# A nanobody against ribosomal protein uL23

The target is uL23, a protein of the large ribosomal subunit, from Gemmatimonadota; the sequence may cover just one domain.

Target sequence: MSSLYRTIVRPLITERTSAAYQDRGEYTFEVAPDATKLNIKEAVERLFGVKVTGVWTSIARGKARRVGQSIGRRPHTKKAIVKLRDGDTIAIFEG

Starting nanobody: EVQLVESGGGLVQPGGSLRLSCAASGFSFGDGYMIGWVRRAPGKGEELVARIHPWFDVTSYADSVKGRFTISADISKNTAYLQMNSLRVEDTAVYYCARIPPRPRRERITYDYWGQGTLVTVSS

Predicted structure:
Amino acid sequence: MSSLYRTIVRPLITERTSAAYQDRGEYTFEVAPDATKLNIKEAVERLFGVKVTGVWTSIARGKARRVGQSIGRRPHTKKAIVKLRDGDTIAIFEG
Amino acid sequence: EVQLVESGGGLVQPGGSLRLSCAASGFSFGDGYMIGWVRRAPGKGEELVARIHPWFDVTSYADSVKGRFTISADISKNTAYLQMNSLRVEDTAVYYCARIPPRPRRERITYDYWGQGTLVTVSS
Repeated sequence: MSSLYRTIVRPLITERTSAAYQDRGEYTFEVAPDATKLNIKEAVERLFGVKVTGVWTSIARGKARRVGQSIGRRPHTKKAIVKLRDGDTIAIFEG
Repeated sequence: EVQLVESGGGLVQPGGSLRLSCAASGFSFGDGYMIGWVRRAPGKGEELVARIHPWFDVTSYADSVKGRFTISADISKNTAYLQMNSLRVEDTAVYYCARIPPRPRRERITYDYWGQGTLVTVSS
């Protein structure tokens, strides 16, 4: 369980990503920078008990700088969009 | 053995506040379960008022309590909390902590373990 949380850092639940899962069954996560698509597929399947049919990854700009921390805006984050087989859902996104 | 123990209920005036606690044992909040607060009042069915995924800190609330109740979890203490503000007479109920297992194919929330409940009475 804890190693899977190293791969899947957190769900990204915004107005835009909520539309994606509601409309297309696509779930967005922040993932470890070194996570492969296979790592992500396996982690999501085991964490949520679902079957993954597609994974897309991208690098997002590192706006993770804390207000008041003037070291700079780093690091970049890696995002994954995960498509599930028909009928599968991840309840954490419902709400 | 999985156990959930609620505490913090009591008598409070309308507009008042209470904080409920749910101490868990027999499993860890890091194990992928969600925790819900469910209330039952006489003549009413059960209502899921709030739920949380403790690891990701993702929460959800019933419309009847949005803006007034806040669910939180402390993984290190294996404890969930329900902060109830601006309490109303209609919030009077027995409040249960319940464990919610991961559900791969169902949108309906199910509960596999329940606490004993703690009574909240809102009355002048």

The site combines the target's N-terminal segment around Y5 and P11, a helix end and loop around F48, and the C-terminal stretch from R85 to G95. Numbering runs sequentially along each chain, without an antibody scheme. All structures and outcomes here are computed, not measured. Each mutant is built on and compared with the running best, initially the starting nanobody.

## CDR2 and the flanking loops

V58->D + R105->L ranks far lower than the start. In CDR2, V58 lies against target I13 and I92, while R105 in CDR3 sits near the like-charged target R85. The mutant has no reliable pose. Placing a carboxylate against isoleucines may cost more than relieving the repulsion gains, but the replacements are not separated.

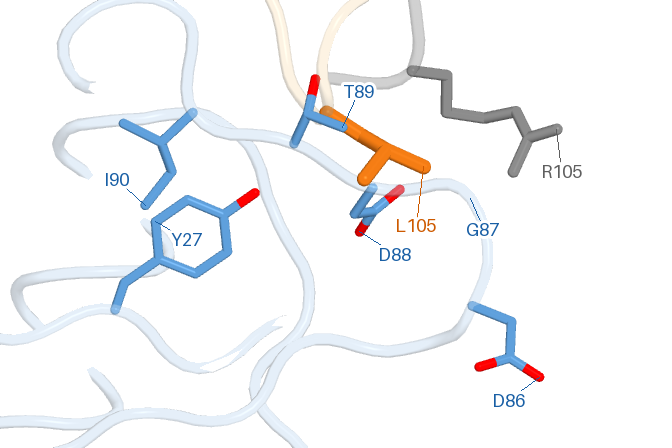
R105->L laid onto the earlier pose near target D86 to I90, with the old side chain gray, the new one orange and target residues blue. Dashes in these pictures mark polar contacts in a single prediction; the text counts only contacts that most of the models share.

With F56->Y + V58->T, both in CDR2, computed binding is about unchanged, and the start remains the running best. Tyrosine keeps the ring's contacts with target Y5, R10, P11, F48 and I92 and adds a hydrogen bond to the backbone of target I8. Threonine retains target I92 but loses I13. A gain and a loss may cancel, or both may be minor.

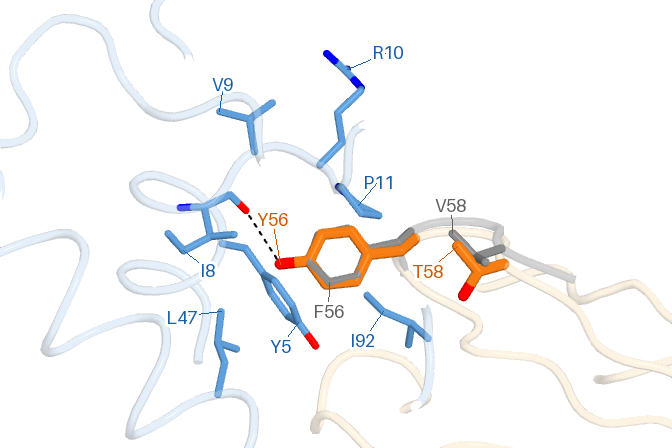
F56->Y + V58->T among target Y5, I8, R10, P11 and I92.

G30->E, in CDR1, ranks higher and becomes the running best. The glycine only grazes target M1 and Y5, whereas E30 makes a backbone hydrogen bond to Y5. Meanwhile, binder F56 loses contact with target I92. Glutamate may steady the loop by being less flexible than glycine, though the contacts do not establish this.

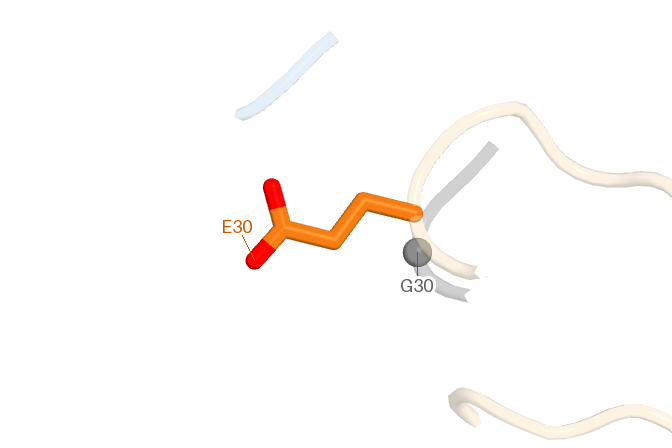
G30->E, with no target residue close enough to be drawn.

## CDR2 between target Y5 and the C-terminal tail

R51->G makes predicted affinity fall sharply. This CDR2 arginine rests on target A91 and hydrogen-bonds to the backbone of A91 and E94. Glycine has no side chain to reach them, and no dependable complex is predicted. Arginine's length and hydrogen-bond donors probably suit the tail's exposed carbonyls.

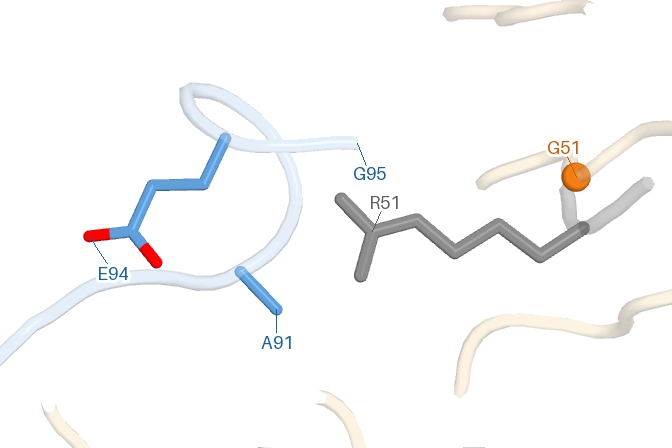
R51->G beside target A91, E94 and G95.

E30->W + W55->M is far less likely to bind, by the model. Both positions originally meet target Y5, E30 through a backbone hydrogen bond and W55, in CDR2, through packing. The mutant cannot be placed with confidence. Losing a broad ring against the tyrosine could be responsible, as could the added bulk in CDR1.

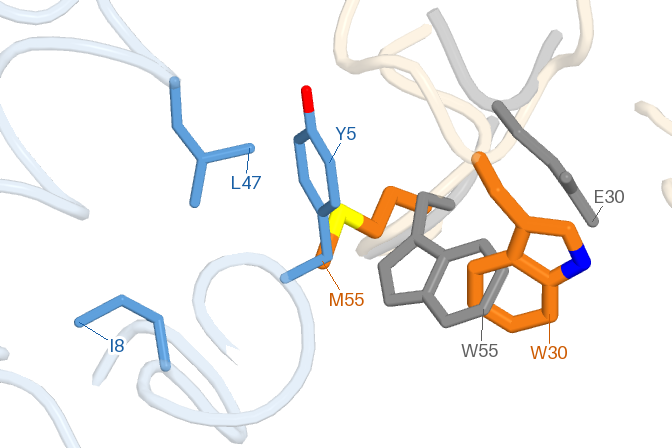
E30->W + W55->M near target Y5, I8 and L47.

For E30->S + R51->H, computed binding goes down steeply. The pose is uncertain, so the former bonds to target Y5, A91 and E94 cannot be followed. Histidine is shorter than arginine and mostly neutral, so it plausibly fails to hold the tail, although serine may contribute too.

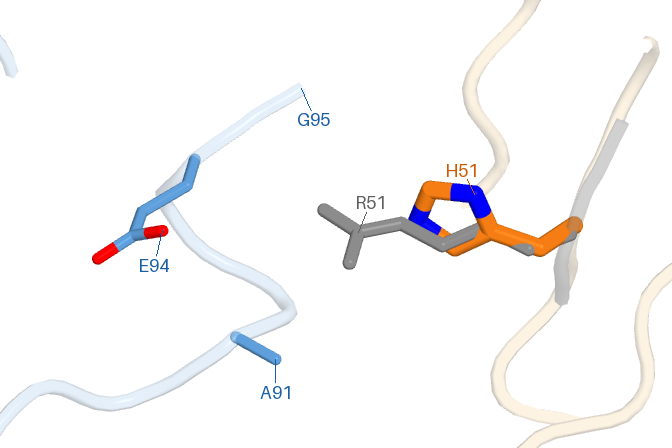
R51->H with target A91, E94 and G95.

W55->L + P104->V ranks far lower. In the running best, W55 leans on target Y5, and P104 in CDR3 on target G49. Leucine removes an aromatic face and valine frees the backbone from proline's ring, but without a credible pose the loss cannot be assigned to either.

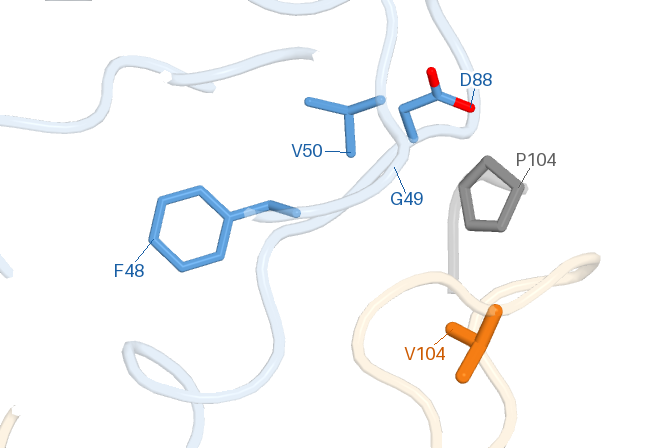
P104->V laid onto the earlier pose, near target F48, G49, V50 and D88.

R51->K + F56->I brings a large fall in predicted affinity. R51 holds the target's tail and F56 nestles among target Y5, I8, R10, P11 and F48; the mutant's placement is unresolved. Keeping charge and hydrophobicity is apparently not enough, perhaps because lysine lacks arginine's planar array of donors, or because isoleucine covers less surface than a ring.

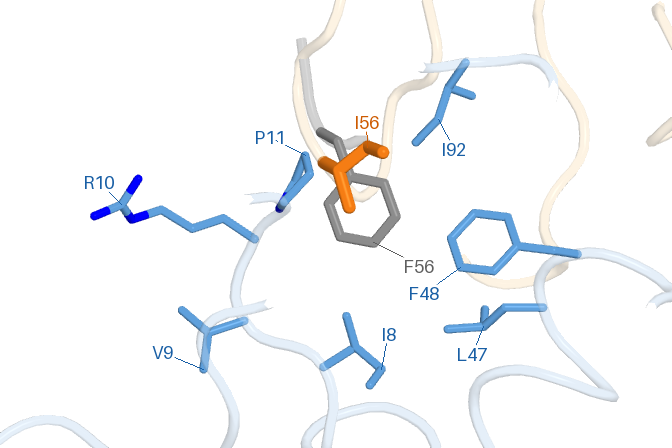
F56->I amid target I8, R10, P11, F48 and I92.

W55->R alone is much less likely to bind, by the model. The tryptophan's contact with target Y5 gives way to a complex too uncertain to interpret. This isolates position 55 and suggests that a flexible, charged side chain cannot stand in for the flat indole.

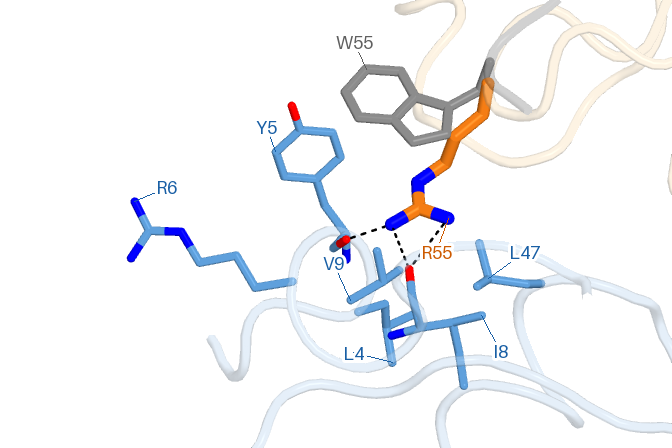
W55->R near target L4, Y5, R6 and I8.

## CDR3 and the strand around target T89

With P104->V + R105->F, computed binding goes up strongly, and both replacements join E30 in the running best. Before, P104 touches target G49 and R105 merely brushes target G87 and D88. Now V104 pairs backbone to backbone with target T89 and packs against T89 and A91, while F105 covers target G87. Elsewhere, binder M34 gains contact with target A91, and binder R51 and F56 both engage target I92.

Unlike proline, valine has a backbone NH to offer a strand, and phenylalanine can lie close over a glycine. Either could help, but valine also appears in the much lower-ranked mutant with W55->L, so it guarantees nothing.

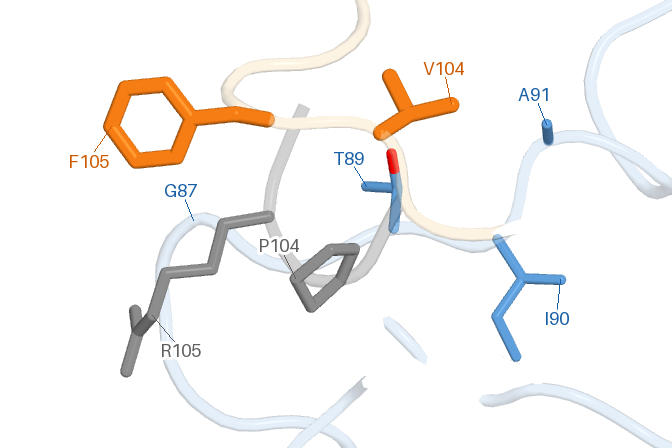
P104->V + R105->F by target G87, T89, I90 and A91, with the old binder laid onto the new pose.

## CDR1 and CDR2 around target Y5, A91 and I92

M34->R + F56->W ranks far below the new running best. M34, in CDR1, contacts target A91 and I92; arginine keeps only A91. W56 retains most of the phenylalanine's packing and bonds to the backbone of target V9. However, binder R51 loses its bonds to target A91 and I92 while gaining one to G95, and binder P102 loses its backbone pairing with target A91. The larger side chains may displace the C-terminal stretch, outweighing the new contacts.

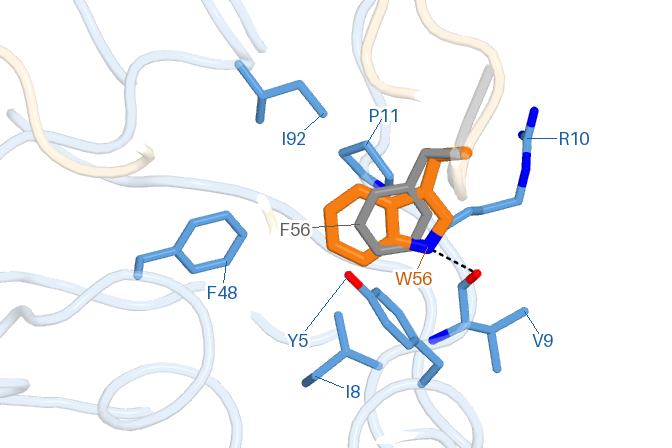
F56->W surrounded by target Y5, V9, R10, P11, F48 and I92.

After R51->P + W55->L, predicted affinity falls a long way. Proline cannot reproduce arginine's bonds to the backbone of target A91, I92 and E94, and leucine offers target Y5 less surface. No trustworthy pose emerges, consistent with the sensitivity of both positions to single replacements.

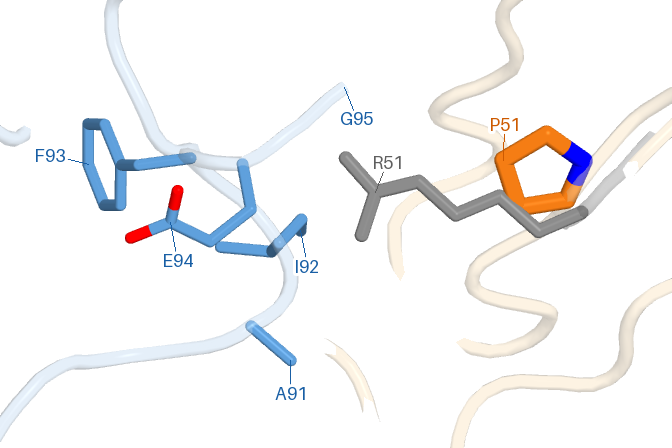
R51->P alongside target A91 to G95.

W55->I + F105->Y sends computed binding far down. Isoleucine still touches target Y5, but tyrosine only skims target G87 and T89, where phenylalanine sat firmly on G87. Binder E107 gains contact with target T89. The smaller surface at 55, the added hydroxyl at 105, or both may account for the loss.

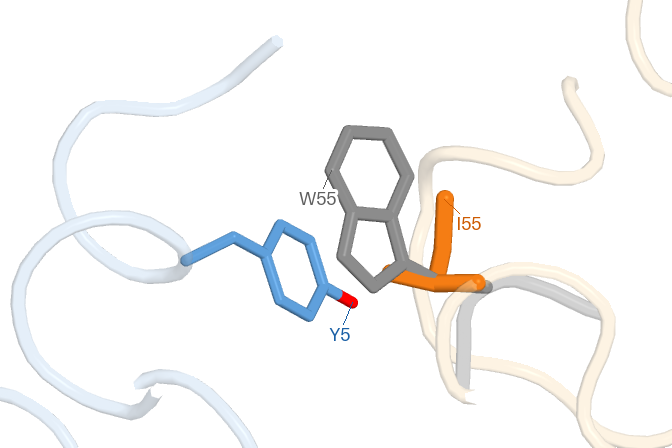
W55->I next to target Y5.

E30->G + R106->K ranks lower. Glycine keeps the backbone hydrogen bond to target Y5, and lysine, in CDR3, keeps the backbone pairing with target G87, so these contacts do not explain the result. It agrees with the earlier preference for E30 and suggests that this preference involves more than the bond to Y5.

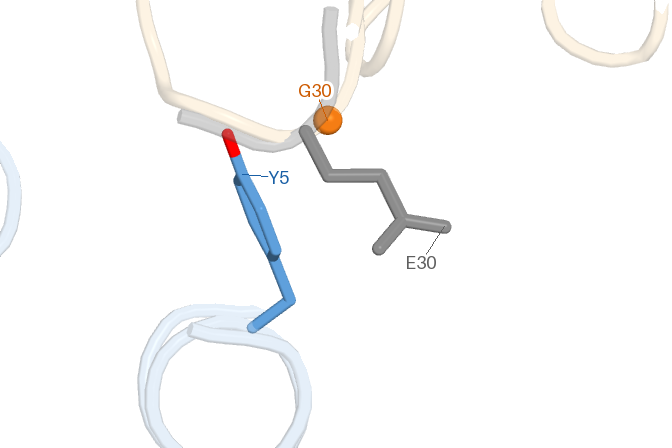
E30->G next to target Y5.

M34->Q + W55->L is, by the model, far less likely to bind. M34 lies on target A91 and I92 and W55 on target Y5, while the mutant finds no convincing pose. A polar amide may suit that nonpolar patch poorly, but every mutant lacking W55 fares badly, so glutamine's share is unknown.

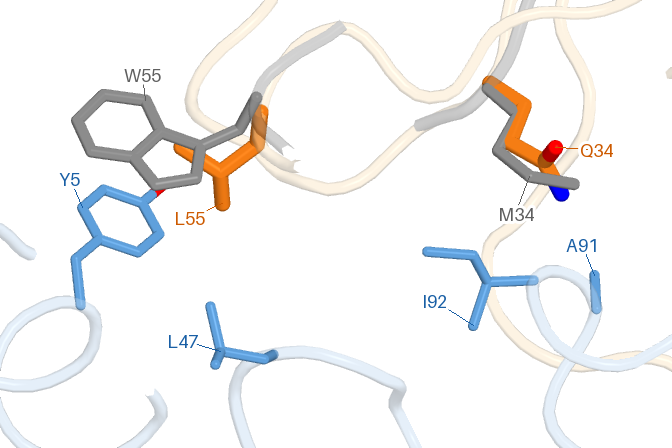
M34->Q + W55->L with target Y5, L47, A91 and I92.

## The CDR3 backbone along target T89 and A91

With P102->V, predicted affinity falls. Valine preserves packing against target F48 but loses the backbone pairing with target A91. Binder V104 also loses its pairing with target T89, and binder R51 its bond to target I92. Binder R103 trades contact with target V50 for a bond to the G49 backbone. Proline's rigidity probably helps align the loop with the strand.

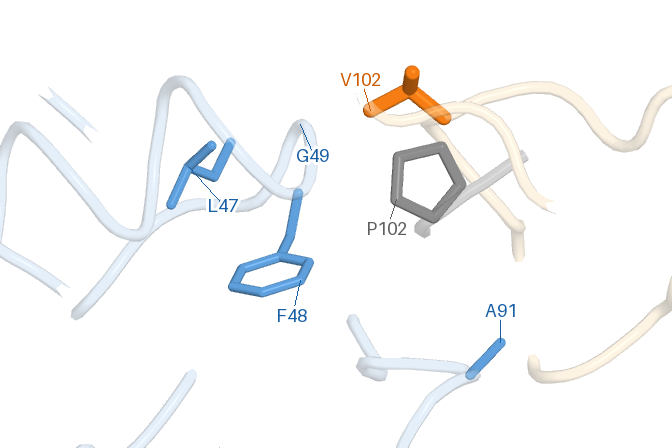
P102->V near target L47, F48, G49 and A91.

V104->A + E107->G ranks higher and is carried forward. Alanine keeps valine's hydrogen bonds to target T89 and its packing against T89 and A91. Where E107 hardly reaches target T89 and E94, glycine makes a backbone hydrogen bond to T89. Binder R106 and I109 also settle against target G87 and A91, respectively. Smaller side chains may let the loop sit closer, and removing a negative charge near target E94 may help; neither replacement is tested alone.

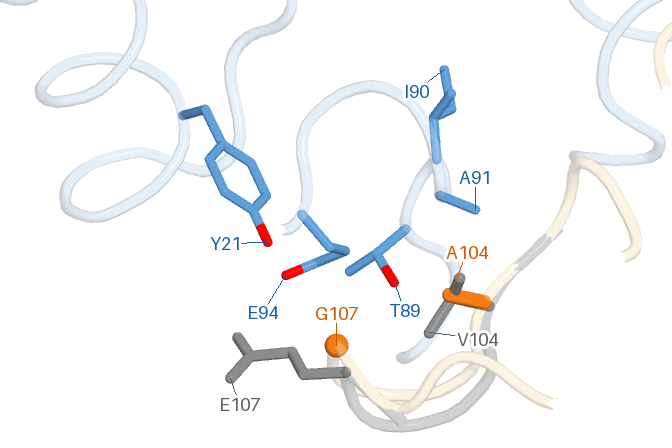
V104->A + E107->G with target Y21, T89, I90, A91 and E94.

## The whole interface

The best design overall carries G30->E + P104->A + R105->F + E107->G. It ranks far higher than the start, and its interface is predicted with confidence.

Final nanobody: EVQLVESGGGLVQPGGSLRLSCAASGFSFEDGYMIGWVRRAPGKGEELVARIHPWFDVTSYADSVKGRFTISADISKNTAYLQMNSLRVEDTAVYYCARIPPRAFRGRITYDYWGQGTLVTVSS

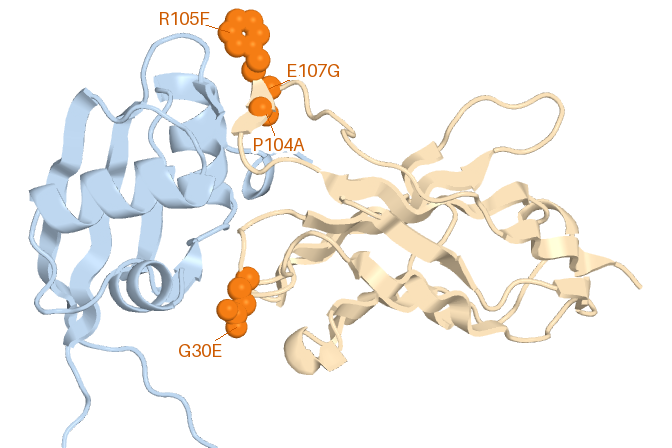
The final complex, with the target pale blue, the binder pale orange and side chains that differ from the start as orange spheres.

The predictions favor a binder that combines aromatic packing with hydrogen bonds to the target's C-terminal backbone. Single replacements best support arginine at binder position 51 for the tail, tryptophan at 55 against target Y5, proline at 102 beside target F48, and glutamate over glycine at 30. At 56 they favor phenylalanine, with tyrosine tolerated alongside V58->T. Binder M34 and V58 supply nonpolar contact around target I92, though the evidence comes only from paired replacements.

In CDR3, the favored combination is a small residue at 104, phenylalanine at 105 and glycine at 107, following the target from G87 to A91. In the final model, binder R103 and R106 add salt bridges to target D88 and D86, respectively. The predictions argue against replacing binder R51, W55 or P102 and, less directly, against charge at 34 or 58 and bulk that disturbs the backbone pairing.